# Editing a nanobody against a Rhodococcus MerR regulator

Our target is a MerR family transcriptional regulator from Rhodococcus, possibly just one domain of it.

Target sequence: MRIGSLADAAGTTPRTVRHYHRLGLLGEPRRLSNGYREYTIDDVVRLMRIRWLADAGMPLGAIAAALDRSAPDGERRGRPI

Starting nanobody, numbered sequentially like the target: EVQLVESGGGLVQPGGSLRLSCAASGFTISGYVMAWFRQAPGKEREFVAESYSGERPIYGASVVGRFTMSRDDSKNTVYLQMNSLRAEDTAVYYCAAIVRVSSGYLKPYWGQGTLVTVSS

Predicted structure:
Amino acid sequence: MRIGSLADAAGTTPRTVRHYHRLGLLGEPRRLSNGYREYTIDDVVRLMRIRWLADAGMPLGAIAAALDRSAPDGERRGRPI
Amino acid sequence: EVQLVESGGGLVQPGGSLRLSCAASGFTISGYVMAWFRQAPGKEREFVAESYSGERPIYGASVVGRFTMSRDDSKNTVYLQMNSLRAEDTAVYYCAAIVRVSSGYLKPYWGQGTLVTVSS
Repeated sequence: MRIGSLADAAGTTPRTVRHYHRLGLLGEPRRLSNGYREYTIDDVVRLMRIRWLADAGMPLGAIAAALDRSAPDGERRGRPI
Repeated sequence: EVQLVESGGGLVQPGGSLRLSCAASGFTISGYVMAWFRQAPGKEREFVAESYSGERPIYGASVVGRFTMSRDDSKNTVYLQMNSLRAEDTAVYYCAAIVRVSSGYLKPYWGQGTLVTVSS
């Protein structure tokens, strides 16, 4: 899906999505053979997680740290706590 | 129909413990984000804990080290073990989930909440 569809699915705007990219809260998505960004369902999930943490008053820097500790993108799957 | 039903709330003394449960129906919790939030009277909703399958749980700064979130996929239930309770933990605790609906979109769902009162 494109950035507009991602933003709509998470109840936000493309400007907010680009802001989260600049802050490192969202990883750079893969590109199609035509060069367009392609967001996945995992990107929607992550964006919604960022949104509800932010709505609950968590600072964006704290959100980044928390999501990185949880081993986002499955990078730490199966590792001990 | 997606439903989340919290239970296990009650009155407890400071330093005590409670275990909250959230039974989910209308979807299988496996593969979905599950969370606990709380809201004290006159305050904004606060993040407590989040569980996503295959990841370590995330905790709010005010509860880390005292609260433990867990899942039992076979019972379609999440838990919040609350230890070393303090007066400031008094709140209504809400179970929440991000669930794929029949239209193919992801949507947040909330339970009705369970009250925890920490008082001497």

Every structure and binding outcome you meet here is computed by a model, not measured in a laboratory.

## 1. Positions 52 and 98

We begin with two binder edits: Y to L at position 52, in CDR2, and I to L at position 98, in CDR3. The tyrosine rests against the target's V45 and R49, the isoleucine against its M48 and W52.

This candidate scores far below the baseline, our starting design. The model cannot place it reliably, so we have no new contacts to inspect. Losing the broad aromatic ring could matter, as could reshaping residue 98, but we cannot separate the two.

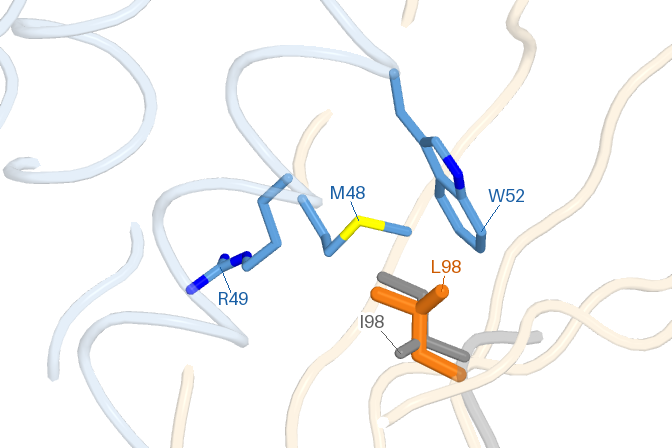
I to L at position 98 near target M48, R49 and W52, with the old side chain gray, the new one orange and target residues blue. Each close-up shows one of several predicted models, with close polar atoms joined by dashes; the description keeps to bonds found in a majority of the models.

## 2. Position 50

Now take E to M at position 50, in CDR2. This glutamate lies against the target's R49 and W52, forming a salt bridge with the arginine and a hydrogen bond with the tryptophan.

The edit is predicted to be strongly deleterious, and no dependable binding pose emerges. Methionine is similar in length but has no carboxylate, which suggests that this spot needs polar partnering as well as bulk.

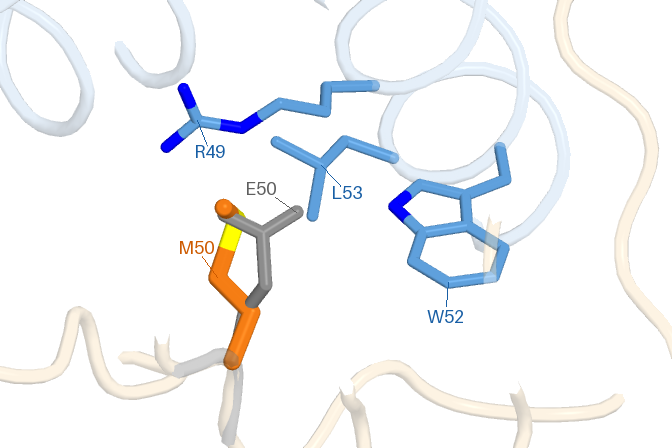
E to M at position 50, laid onto the earlier design's pose, with target R49, W52 and L53.

## 3. Position 33

In CDR1 we try V to T at position 33, where the valine sits against the target's R49 and W52.

The candidate comes out far behind in the prediction, with its placement uncertain. Notice that threonine has nearly the shape of valine, with a hydroxyl in place of a methyl. The likely cost is burying that polar group beside the tryptophan ring.

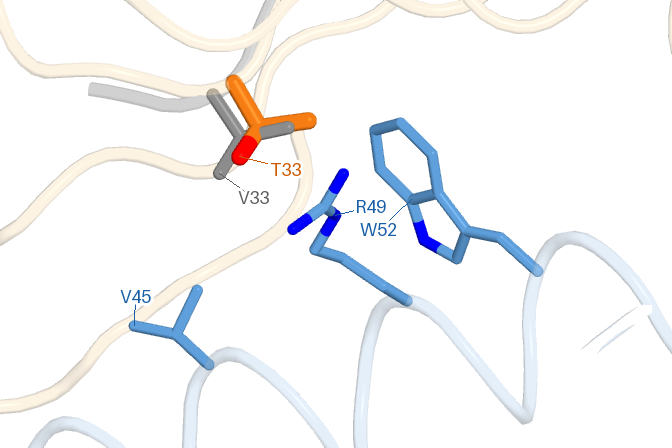
V to T at position 33, with target V45, R49 and W52.

## 4. Position 98

Here the edit is I to T at position 98, whose side chain touches the target's M48 and W52.

It scores well below the baseline, and the model settles on no trustworthy complex. Threonine keeps the branch next to the backbone but is shorter and more polar, so it probably covers this hydrophobic patch poorly.

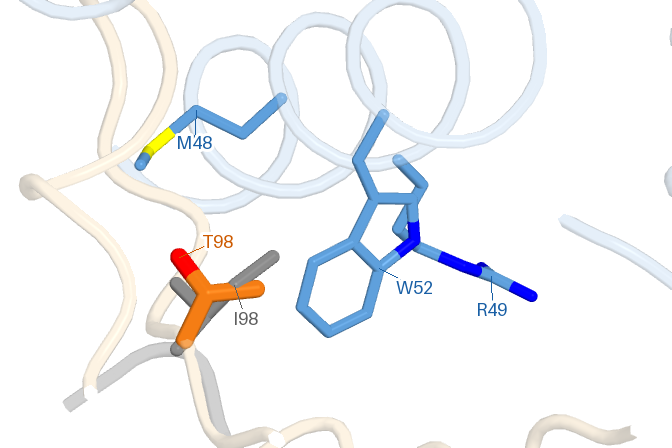
I to T at position 98, overlaid on the earlier design's pose, with target M48, R49 and W52.

## 5. Position 54

Consider G to A at position 54, a CDR2 residue with no consistent contact with the target.

The prediction is essentially neutral, and we keep the baseline. Alanine makes no lasting contact either. Apparently the loop has room for a methyl group and gains nothing from it.

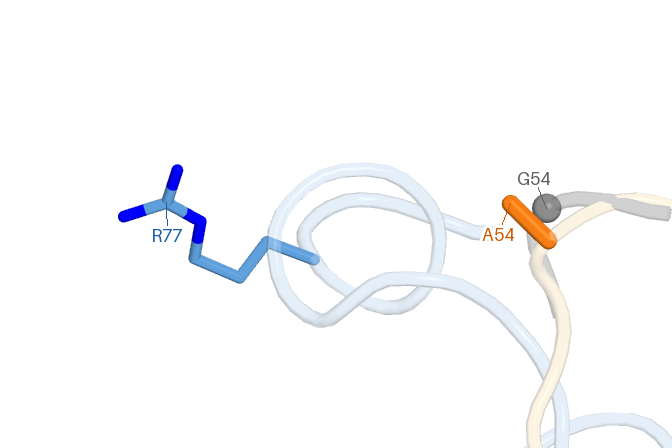
G to A at position 54, with target R77.

## 6. Positions 35 and 96

This candidate pairs A to L at position 35, in CDR1, with A to L at position 96, in CDR3. Both alanines lie against the target's W52.

Together they come out far behind in the prediction, leaving no reliable pose. Small side chains plausibly leave room for the tryptophan, and leucines would crowd it, although either edit could be responsible.

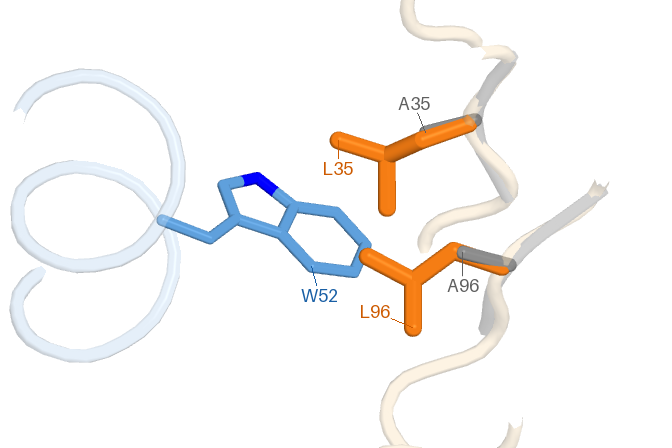
A to L at positions 35 and 96, laid onto the earlier design's pose, with target W52.

## 7. Position 55

Back in CDR2, we have E to I at position 55. The glutamate forms a salt bridge with the target's R49, and both touches and hydrogen-bonds to its S70.

The candidate scores far below the baseline and cannot be positioned with confidence. Isoleucine can make neither polar interaction. Recalling position 50, we can infer that R49 favors an acidic partner at both sites.

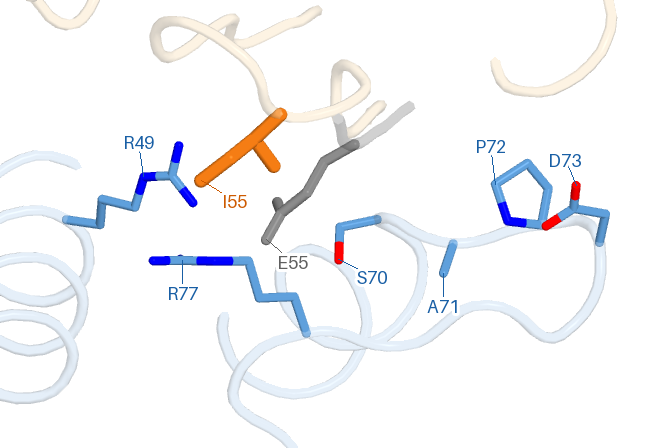
E to I at position 55, with target R49, S70, A71, P72, D73 and R77.

## 8. Positions 56, 106 and 108

Three edits arrive together: R to P at position 56, in CDR2, then L to V at position 106 and P to K at position 108, both in CDR3. The arginine only grazes the target's R69 and S70. The leucine covers target I41, V44, V45 and M48, and the proline meets M48.

The combination is predicted to be beneficial, and all three edits enter the baseline. The new proline rests on target S70, valine keeps the leucine's partners, and lysine lies against target W52. Meanwhile, binder F37 loses target A56, and binder I58 loses target L67 and S70.

Proline may steady CDR2, and removing a positive charge near the target's R69 may help, but no edit can claim the credit individually.

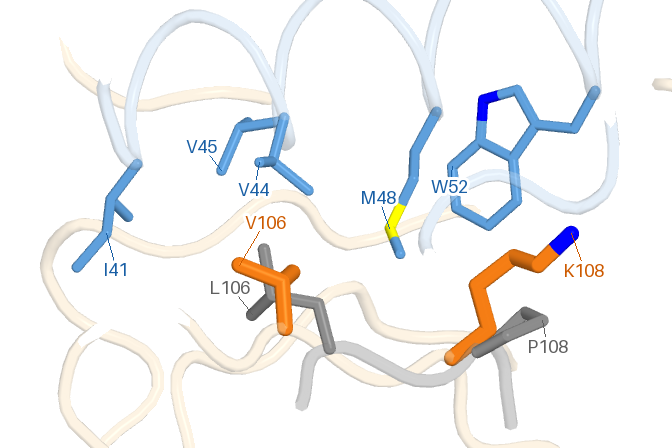
L to V at position 106 and P to K at position 108, with target I41, V44, V45, M48 and W52.

## 9. Position 98

On this baseline we try I to R at position 98. The isoleucine now contacts the target's V45, M48 and W52.

The prediction calls this strongly deleterious and offers no credible pose. Arginine would push a long, positively charged side chain into a hydrophobic patch close to the target's own R49, probably a poor match in both size and charge.

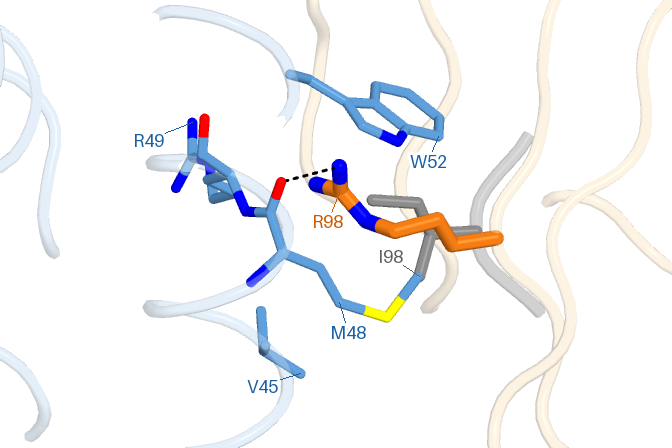
I to R at position 98, with target V45, M48, R49 and W52.

## 10. Position 57

Our next edit is P to I at position 57, in CDR2. This proline has no stable contact with the target.

The candidate comes out ahead in the prediction and becomes the baseline. Isoleucine also stays off the target, yet two framework residues gain contacts: binder F37 recovers target A56, and binder W110 reaches target W52. The effect seems indirect. Perhaps replacing the second of two consecutive prolines lets the nanobody settle differently.

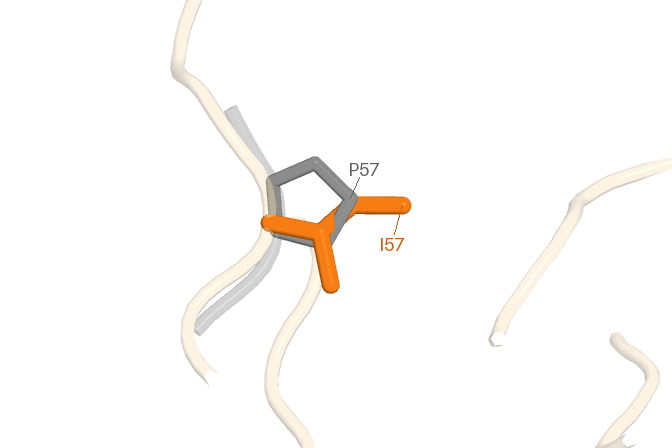
P to I at position 57, with no target residue near enough to draw.

## 11. Position 98

Now look at I to L at position 98 by itself. In the current baseline, the isoleucine reaches the target's V45, M48, R49 and W52.

This one scores below the baseline. Leucine holds on to M48 and W52 but loses V45 and R49, and binder W110 comes away from target W52. The two side chains are isomers, so shape is the likely explanation. Alongside the threonine and arginine results, this suggests that the site prefers isoleucine's particular hydrophobic, branched form.

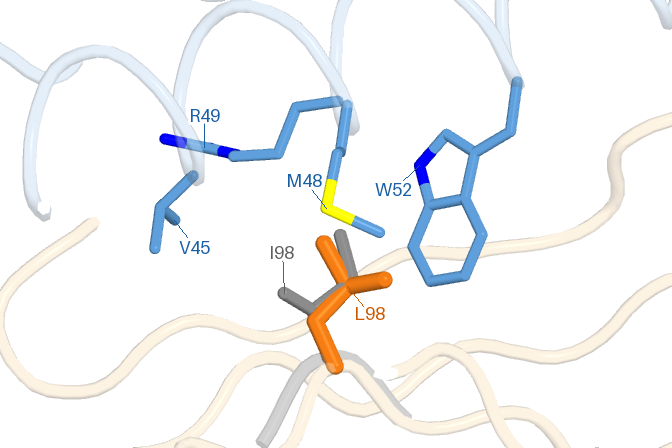
I to L at position 98, with target V45, M48, R49 and W52.

## 12. Positions 98, 101 and 107

Within CDR3, we combine I to L at position 98, V to L at position 101 and K to E at position 107. The isoleucine touches target V45, M48, R49 and W52, the valine has no regular partner, and the lysine just brushes M48.

The set comes out behind in the prediction. Binder L101 remains out of steady contact, and E107 only skims target M48. Residue 98 and binder W110 lose the same contacts as in the previous candidate, so the leucine at 98 could account for the result, with no evident rescue from its companions.

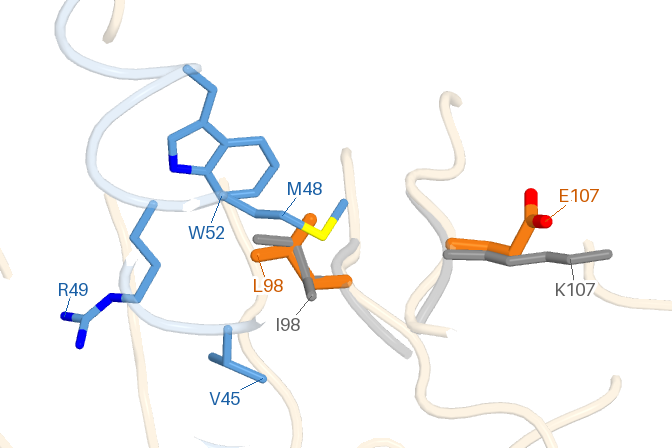
I to L at position 98 and K to E at position 107, with target V45, M48, R49 and W52.

## 13. Positions 31 and 32

We move to CDR1 for G to S at position 31 and Y to N at position 32. Neither original residue keeps up a contact with the target.

The pair scores above the baseline, so we carry both edits forward. Serine and asparagine make no steady target contacts either, and the interface does not explain the gain. A change in the loop's preferred shape is one possibility.

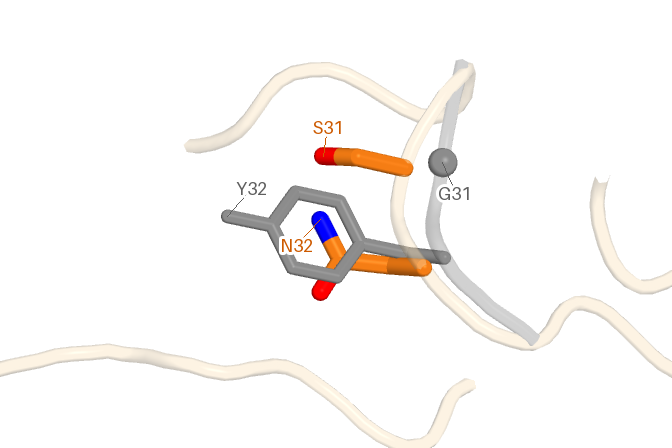
G to S at position 31 and Y to N at position 32, with no target residue close enough to show.

## 14. Position 97

Take A to K at position 97, in CDR3, where the alanine makes only glancing contact with the target's W52.

The candidate falls far behind in the prediction, without a dependable pose. This residue sits between binder A96 and I98, both of which touch that tryptophan. A long, charged side chain may disturb the base of the loop and displace them.

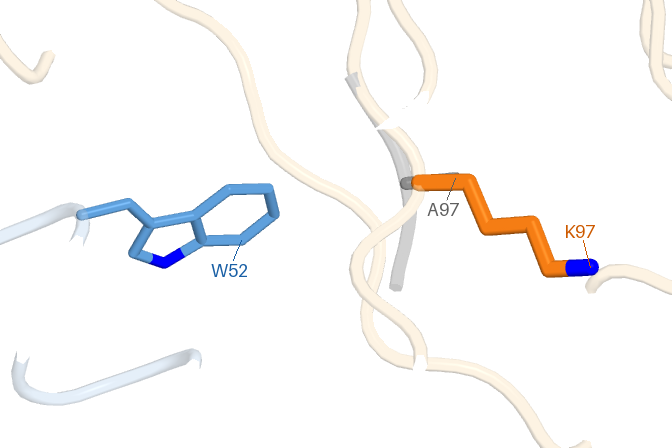
A to K at position 97, overlaid on the earlier design's pose, with target W52.

## 15. Position 58

In CDR2 we try I to G at position 58. The isoleucine leans on the target's A66.

The edit is predicted to be deleterious. Glycine has no steady contact, and binder E55 also loses its packing and hydrogen bond with target S70. So the isoleucine probably does two jobs, supplying hydrophobic contact and holding the loop where E55 can reach the serine.

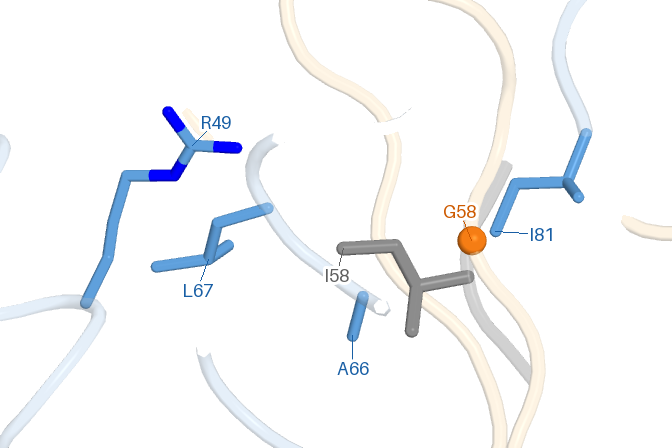
I to G at position 58, with target R49, A66, L67 and I81.

## 16. Position 35

Here we make the edit A to V at position 35, where the alanine lies against the target's W52.

It scores below the baseline. Valine still touches the tryptophan, and binder K108 picks up target M48. However, binder V33 loses contact with target W52, and binder E50 loses its hydrogen bond to it. Extra bulk seems to nudge the ring away from its other partners, which fits the earlier double-leucine result.

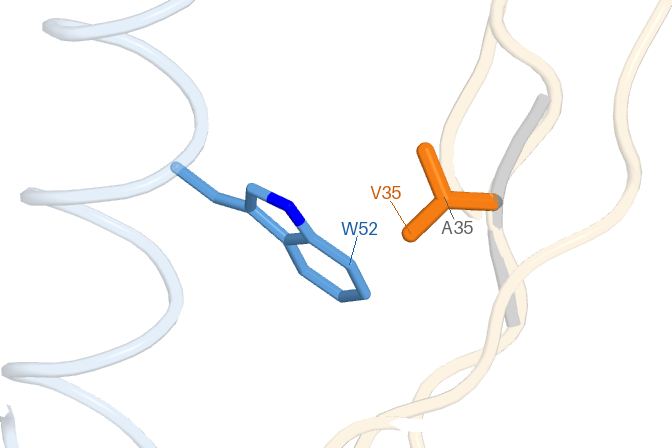
A to V at position 35, with target W52.

## What this target wants

Our best design is candidate 13, which scores far above the start and has a confidently predicted interface. It carries S31, N32, P56, I57, V106 and K108.

Final sequence: EVQLVESGGGLVQPGGSLRLSCAASGFTISSNVMAWFRQAPGKEREFVAESYSGEPIIYGASVVGRFTMSRDDSKNTVYLQMNSLRAEDTAVYYCAAIVRVSSGYVKKYWGQGTLVTVSS

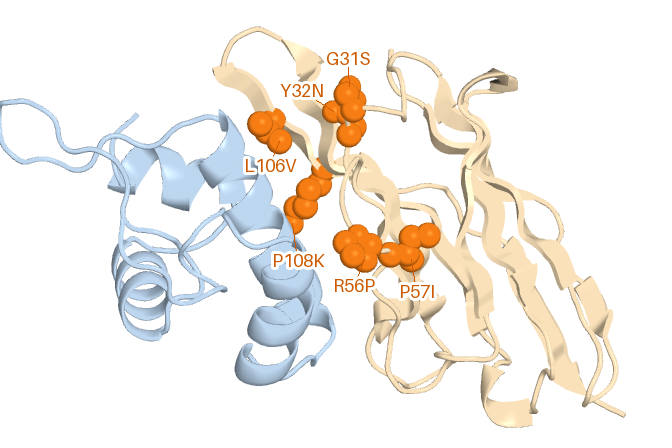
The whole final complex, with the target pale blue, the binder pale orange and side chains that differ from the start as orange spheres.

The predictions favor a close-fitting pocket around the target's W52. On the binder, that means small residues at 35 and probably 96, nonpolar V33, and isoleucine at 98. Aromatic F37 and W110 also line this site, though neither is tested by an edit.

For the target's R49, the model favors glutamates at binder positions 50 and 55, which also hydrogen-bond to target W52 and S70, respectively. Binder Y52 adds packing against target V45 and R49.

Around this center, binder V106 covers the target's hydrophobic I41, V44, V45 and M48, binder F47 meets target L53 and M58, and binder I58 rests on target A66. Binder R100 forms a salt bridge with target D42 in the final model.

The predictions argue against removing either acidic charge, putting polar side chains at 33 or 98, enlarging 35, placing lysine at 97, or cutting 58 back to glycine. Even leucine at 98 is disfavored. The predicted gains come from loop edits that leave the central residues intact, several of them at positions with no steady contact with the target.